# Shaping a nanobody against a bacterial RidA family protein

An aspartate projects from a helix of the target, a bacterial RidA family protein, close to two leucines. It offers a binder a charged hydrogen-bond acceptor with nonpolar surface on either side.

Target sequence: MEITSIDPQGRSYAQGALLTGATRLLYISGQVPETPDGAVPGDFEAQCRLAWDNVLGVLARAGLSKEHLVKVTVFLSDRRHREANSRIRHEVLGGHSPALTVVITGIYDEAWLLEIEAVAAA

Starting nanobody: QVQLVESGGGSVQAGGSLRLSCAASGVVSSIRYMGWFRQAPGKQREFVAAIMLLTGSTYYADSVKGRFTITRDNAKNTMYLQMDSLKPEDTAVYYCNAVATTPGLSLEKYWGQGTQVTVSS

Predicted complex (target, then binder):
């Protein structure tokens, strides 16, 4: 299996991700910034890292890692979180560049400042 | 199966420090999350601190931020809660918990027996 990044942009995303020869697809439901016991940190950076921790946790339970991510969609509650969102994603993904969508929108619970859904393949 | 045993509770004067330990045994490689909760008399159990084992990220309740520090010794499968600048309102039974992945890929929660922390004014 191979994921080819089309026009990677240097902040751990690409204009496209071409998937070739995959035999498994993992659809990751929107991960919210809750610990497994339902605690929600108050600040955006803690919430953003926790939502990513939850994405990585779903990947790990399927025997996958961040390098298997093909597409990531981030829902942000407010424009002011744009820079922190981009910076933390880059810290988490490093050199891996999945296809990415980020939108500003209401999120199901007012306490959640972001939500991350994703698709992975192997 | 995972078993959790807390220790280190006790009585201390306001402004003092205590260190709680939570030793995990059993299928410890399946643990994804460890945390501390507390319950004061007549109140609901509340979140204190957590550590995500995959990333090492730590999270704290606002009421303890800057005063409490959660750490983990992977070699000993033991989590610690360092509690500094203790206040009478920190008086509670402190519970260790863990969340682990089952072979069926679901999550199970485990709780310790609790350890009493009493802070005198």
């Amino acid at each position: 299996m191979e994921i080819t990044s089309i026009d990677p942009q240097g902040r751990s995303y690409a204009q496209g991700a071409l998937l070739t020869g995959a035999t498994r697809l993992l659809y990751i439901s929107g991960q919210v910034p809750e610990t497994p016991d339902g605690a929600v940190p108050g600040d955006f950076e803690a919430q953003c890292r926790l939502a990513w921790d939850n994405v990585l946790g779903v990947l790990a339970r399927a025997g996958l890692s961040k390098e298997h991510l093909v597409k990531v969609t981030v829902f942000l509650s407010d424009r002011r979180h744009r820079e922190a969102n981009s910076r933390i994603r880059h810290e988490v993904l490093g050199g891996h560049s999945p296809a990415l969508t980020v939108v500003i929108t209401g999120i199901y619970d007012e306490a959640w400042l972001l939500e991350i859904e994703a698709v992975a393949a192997a | 199966q995972v078993q959790l045993v807390e220790s280190g509770g006790g009585s201390v004067q306001a402004g003092g420090s205590l260190r709680l330990s939570c030793a995990a045994s059993g299928v410890v490689s399946s643990i994804r999350y460890m945390g501390w909760f507390r319950q004061a008399p007549g109140k609901q159990r509340e979140f204190v601190a957590a550590i995500m084992l995959l990333t090492g990220s730590t999270y704290y309740a606002d009421s303890v931020k800057g005063r409490f520090t959660i750490t983990r010794d992977n070699a000993k499968n033991t989590m610690y809660l360092q509690m500094d600048s203790l206040k009478p309102e920190d008086t509670a039974v402190y519970y260790c918990n863990a969340v682990a992945t089952t072979p069926g890929l679901s999550l199970e929660k485990y709780w310790g027996q609790g350890t009493q922390v009493t802070v005198s004014s």

Residues are numbered sequentially along each chain, not by an antibody scheme. All structures here are computed, and each change in binding is a model's judgement of the interface rather than a measurement.

The aspartate is the target's D53. Its helix also carries L50, L56 and R61, and a neighbouring loop supplies P36, D37 and D43. The starting binder reaches D53 with its CDR2 loop, while CDR1, CDR3 and framework residues cover the target's loop and R61. Each candidate adds mutations to the template, the best design so far, and is compared with it. Mutations are always in the binder.

## CDR2 and the helix around D53

When M52->S and Y59->L are introduced together into the starting template, predicted binding declines. In the template, M52 lies against the target's P36, L50 and D53. Y59 touches P41 and L50, and hydrogen-bonds to D53 and the L50 backbone. The candidate has no reliable modelled pose, so its contacts cannot be read. Serine gives up nonpolar bulk and leucine lacks a hydroxyl, and either loss could matter. Neither mutation is kept.

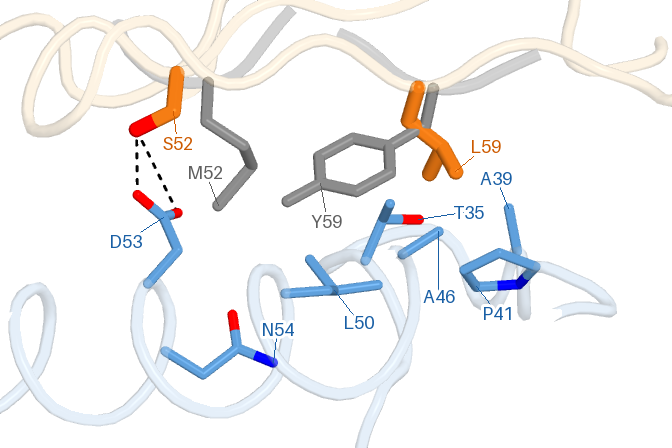
M52->S and Y59->L near the target's P41, L50 and D53, with old side chains in gray, new ones in orange and target residues in blue. Only one of the repeated predictions is pictured each time, with dashes for its possible hydrogen bonds; the discussion ignores those that don't recur across predictions.

Should the binder carry S57->N, its predicted affinity rises. The CDR2 serine already hydrogen-bonds to the target's D53. Asparagine preserves that bond and also rests against the aspartate, so the slightly longer side chain probably fits more closely. The gain comes even though the binder's Y33 loses its contact and hydrogen bond with the target's D37. N57 joins the template.

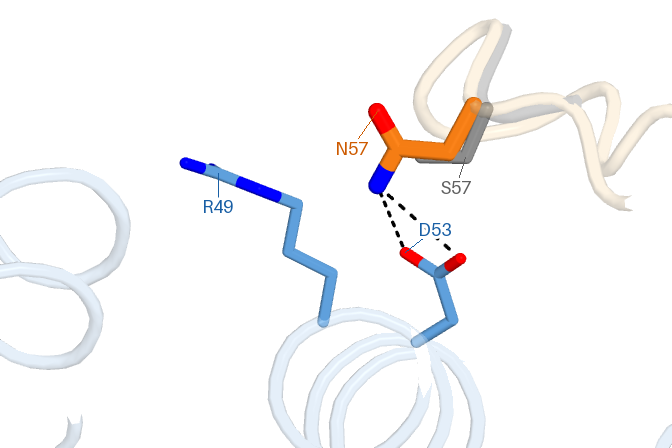
S57->N beside the target's R49 and D53.

The way I read the prediction, L54->F is a loss for binding. Leucine and phenylalanine at this CDR2 position both lean on the target's L56, and the ring finds no new partner. The contacts do not explain the decline, though a broad, rigid ring may fit less comfortably. L54 stays.

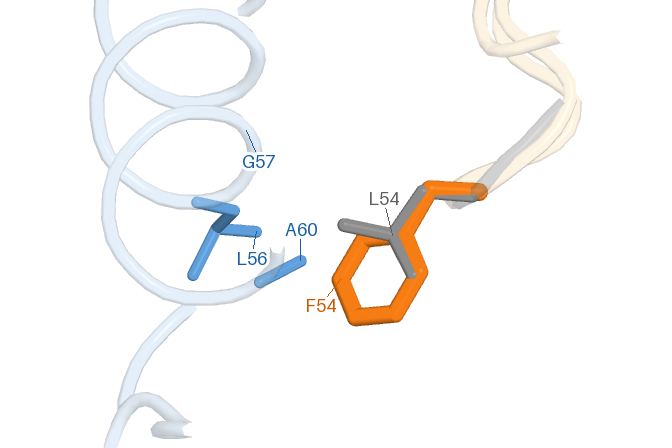
L54->F with the target's L56, G57 and A60.

When M52->F is introduced, the modelled complex is tighter. Methionine reaches the target's T35, P36, L50 and D53, whereas phenylalanine touches only L50 and D53. Elsewhere, the binder's Y59 trades contact with P41 for R49, and its K109 gains a hydrogen bond to the P36 backbone. The ring may seat the binder in a more favorable position, even with fewer partners of its own. F52 is carried forward.

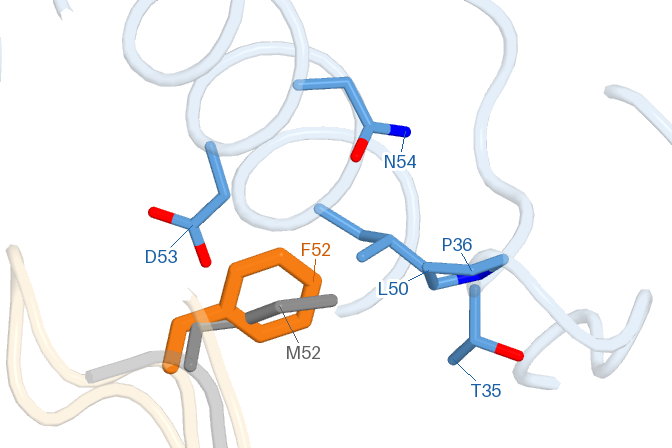
M52->F among the target's T35, P36, L50 and D53.

With N57->Y in place, predicted binding is much weaker than for the template. Asparagine sits against the target's D53 and hydrogen-bonds to it, while the tyrosine candidate cannot be placed with confidence. Tyrosine can donate a hydrogen bond too, but from the far end of a large ring. Since serine and asparagine both reach D53, the likely problem is size. The template keeps N57.

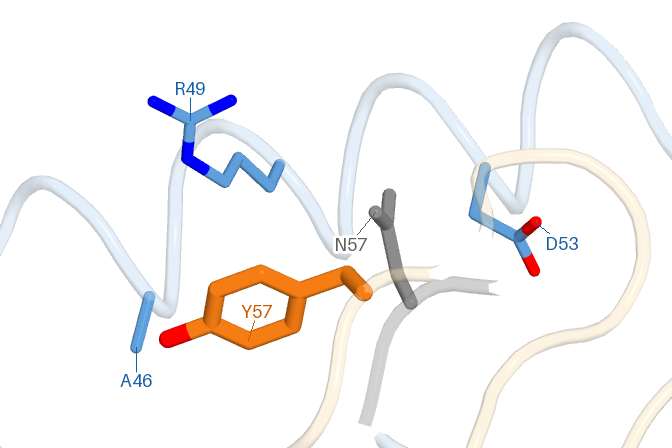
N57->Y near the target's A46, R49 and D53.

## CDR1, CDR3 and the target's R61

When S106->G is introduced into the template, computed binding declines. This CDR3 serine has no lasting contact with the target, and glycine only grazes R61. Farther away, the binder's Y59 loses its contacts with A46 and R49, including a hydrogen bond to the R49 backbone. Glycine allows more backbone conformations, so a looser loop may shift the pose. The candidate is set aside.

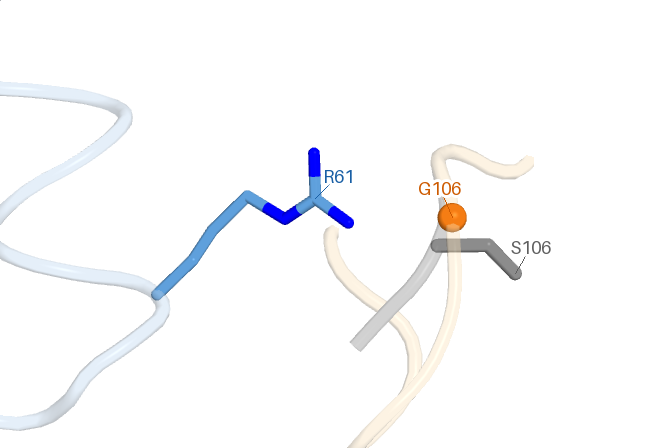
S106->G near the target's R61.

Should the binder carry R32->E along with S106->G, its affinity is predicted to rise. The CDR1 arginine, which began close to the like-charged R61 of the target, makes no stable contact in the current template. Glutamate lies against R61 and forms a salt bridge with it, while G106 stays clear of the target. Because S106->G alone is unfavorable in this same template, the charge reversal is the likely source of the gain. Both mutations enter the template.

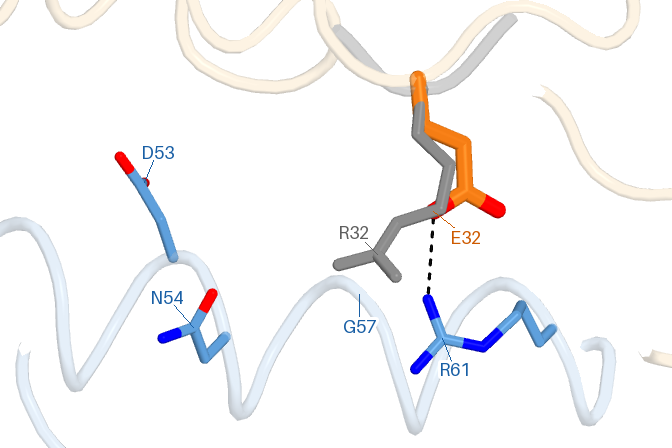
R32->E with the target's D53, N54, G57 and R61.

## Around L56 and along CDR3

As I read the model, T55->Y is a large loss for binding. The CDR2 threonine touches the target's D53 and hydrogen-bonds to it. Tyrosine gives up both interactions and lies against L56 instead. The binder's L54 loses L56, its L107 loses R61, and its D62 comes near the target's like-charged D43. As at position 57, a large ring seems a poor substitute for a short polar group beside the aspartate. T55 is retained.

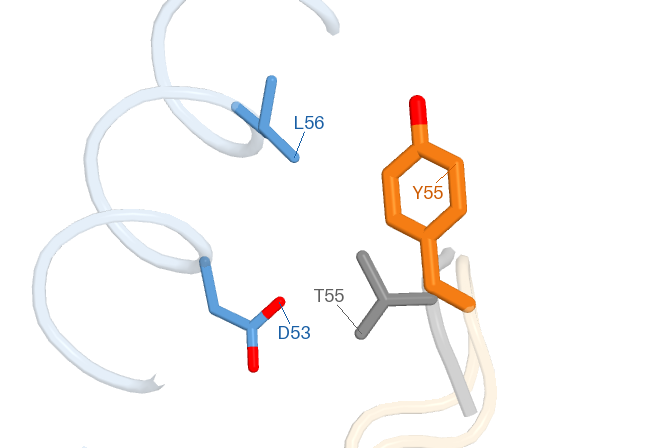
T55->Y beside the target's D53 and L56.

When E108->K is introduced, the predicted complex is essentially no different. Neither side chain at this CDR3 position holds a contact with the target. Unlike the charge reversal at position 32, this one has no partner to act on, which probably explains its lack of effect. The template is unchanged.

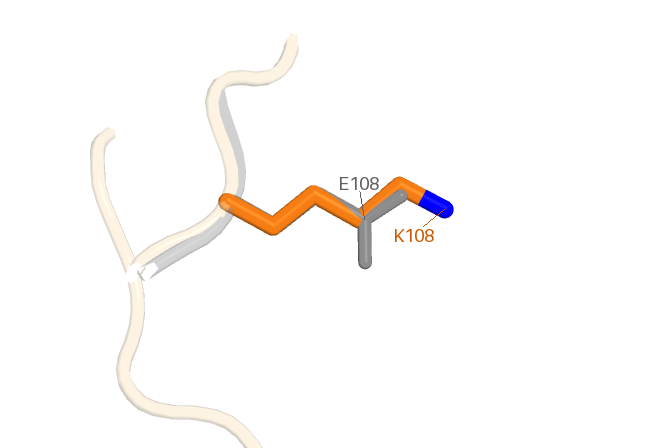
E108->K, with no target residue close enough to be drawn.

With L107->V in place, modelled binding is weaker than for the template. The CDR3 leucine rests against the target's R61, whose long side chain offers nonpolar surface as well as charge. Valine, one carbon shorter, loses that contact and apparently lacks the reach. L107 stays.

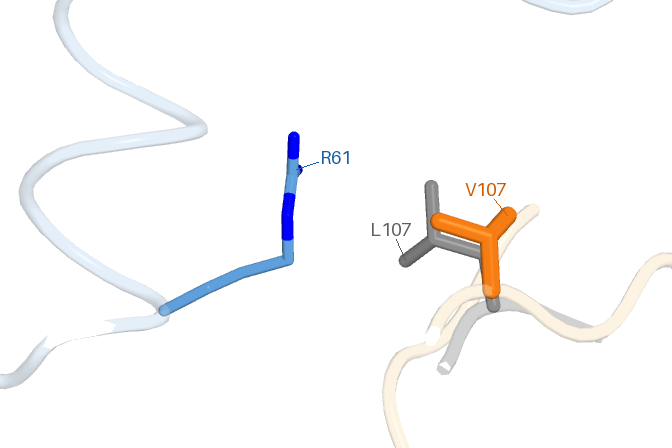
L107->V beside the target's R61.

When L54->F is introduced into the present template, which now includes F52, E32 and G106, predicted binding declines sharply. Once again, both side chains touch the target's L56. This time the binder's E32 also loses its close packing with R61, suggesting that the ring disturbs the fit farther along the helix. Leucine is kept.

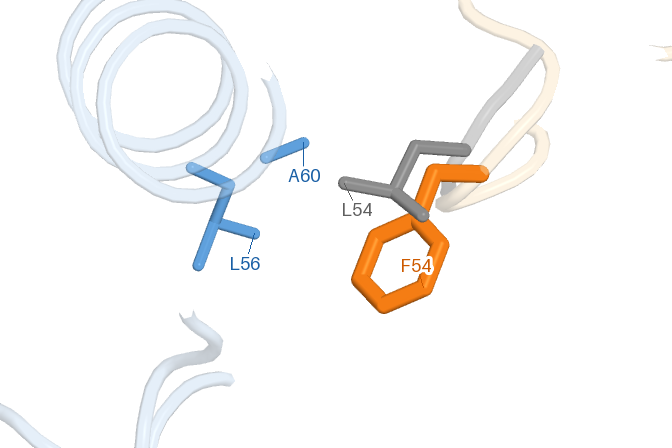
L54->F next to the target's L56 and A60.

## The surface formed by P36, L50 and D53

Should the binder carry F52->N, its expected affinity falls. Both residues touch the target's D53, but with asparagine the framework residue F47 loses contact with T35. A small amide suits position 57, yet here it seems unable to replace the nonpolar bulk that helps position the binder. F52 remains.

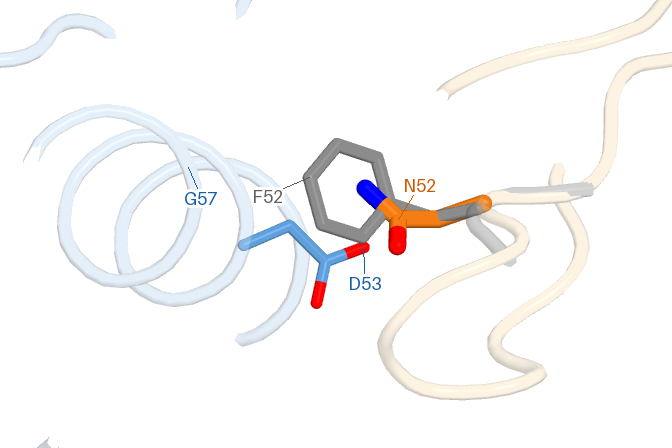
F52->N with the target's D53 and G57.

To my eye, the prediction makes F52->M, N57->S and E108->Q together a large loss for binding. Methionine touches the target's P36 and L50 as well as D53. Serine keeps the hydrogen bond to D53 but not the snug contact, and Q108 stays away from the target. The binder's F47 also loses T35, and its L107 loses R61. Undoing two earlier gains is the plausible cause, although this candidate cannot separate their effects. None of these mutations is adopted.

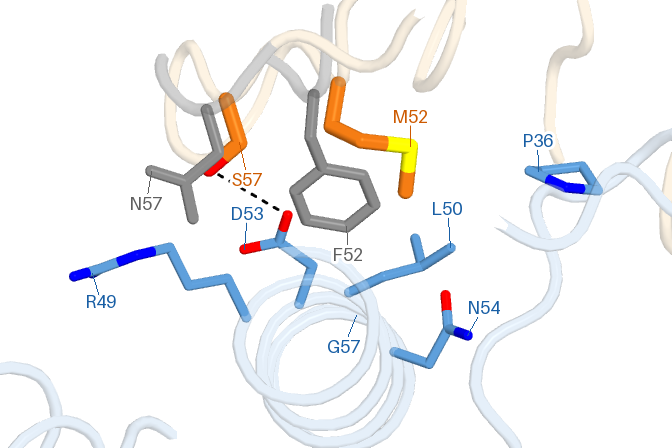
F52->M and N57->S near the target's P36, L50 and D53.

When Y33->W, V99->A and E108->K are introduced together, the computed complex is tighter. In CDR1, tyrosine touches the target's T35 and P36, whereas tryptophan spans P36 and L50. In CDR3, alanine preserves valine's contact with P36, and K108 has no steady partner. The binder's F52 gains contact with G57 and its K109 with P36, while L54 leaves L56.

The larger ring may bridge the target's loop and helix, with alanine making room for it. E108->K is neutral alone, which points toward the other two mutations, but neither is tested separately. All three pass into the template.

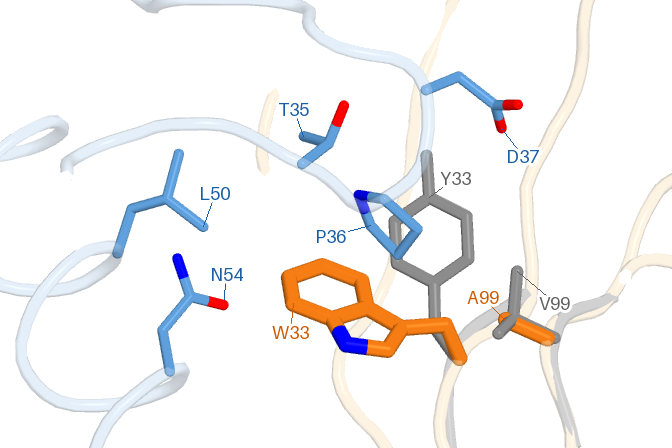
Y33->W and V99->A around the target's T35, P36, D37 and L50.

With Y59->H, G106->V and L107->G in place, predicted binding is far weaker than for the template. Histidine keeps tyrosine's contact with the target's L50 and its hydrogen bond to D53. However, it loses the R49 contact and the hydrogen bonds to the R49 and L50 backbone. Neither V106 nor G107 holds on to R61, and the binder's T55 no longer rests against D53. New contacts from W33 to D53 and from L54 to L56 evidently do not compensate. The loss cannot be assigned to one mutation, and the template stands.

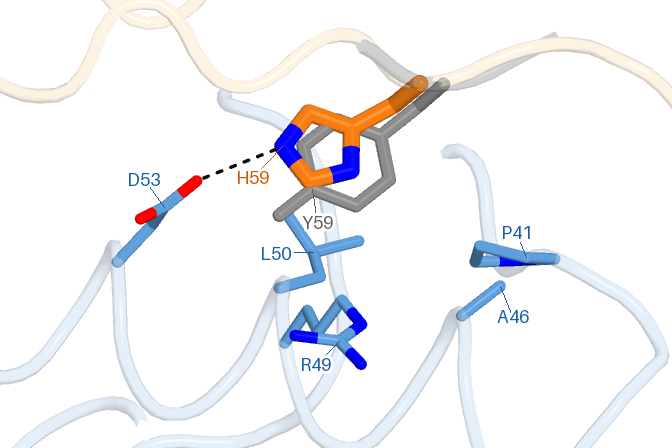
Y59->H among the target's R49, L50 and D53.

## What the target asks of a binder

The best design overall carries R32->E, Y33->W, M52->F, S57->N, V99->A, S106->G and E108->K. Its interface is modelled with confidence, and its predicted binding is far better than that of the starting nanobody.

Final sequence: QVQLVESGGGSVQAGGSLRLSCAASGVVSSIEWMGWFRQAPGKQREFVAAIFLLTGNTYYADSVKGRFTITRDNAKNTMYLQMDSLKPEDTAVYYCNAAATTPGLGLKKYWGQGTQVTVSS

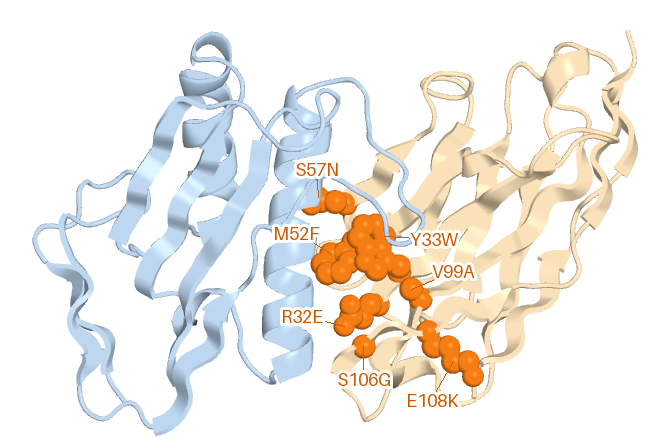
The whole final complex, with the target in pale blue, the binder in pale orange and the side chains that differ from the start as orange spheres.

The predictions favor surrounding the target's D53 with hydrogen-bond donors: compact ones at binder positions 55 and 57, and a tyrosine at 59 that also reaches the helix backbone. They favor phenylalanine at 52 and, as a pair, tryptophan at 33 and alanine at 99 over P36. The target's R61 is best met by an acidic residue at 32 and a side chain with leucine's reach at 107.

Along the target's loop, the favored design keeps N97 and K109 paired with D37, K65 paired with D43, and F37 and F47 as nonpolar contacts, though none of these binder residues is varied. Position 108 tolerates either charge, and G106 shows no benefit of its own. The predictions argue against phenylalanine at 54, tyrosine at 55 or 57, a small polar residue at 52, and shortening the side chain at 107.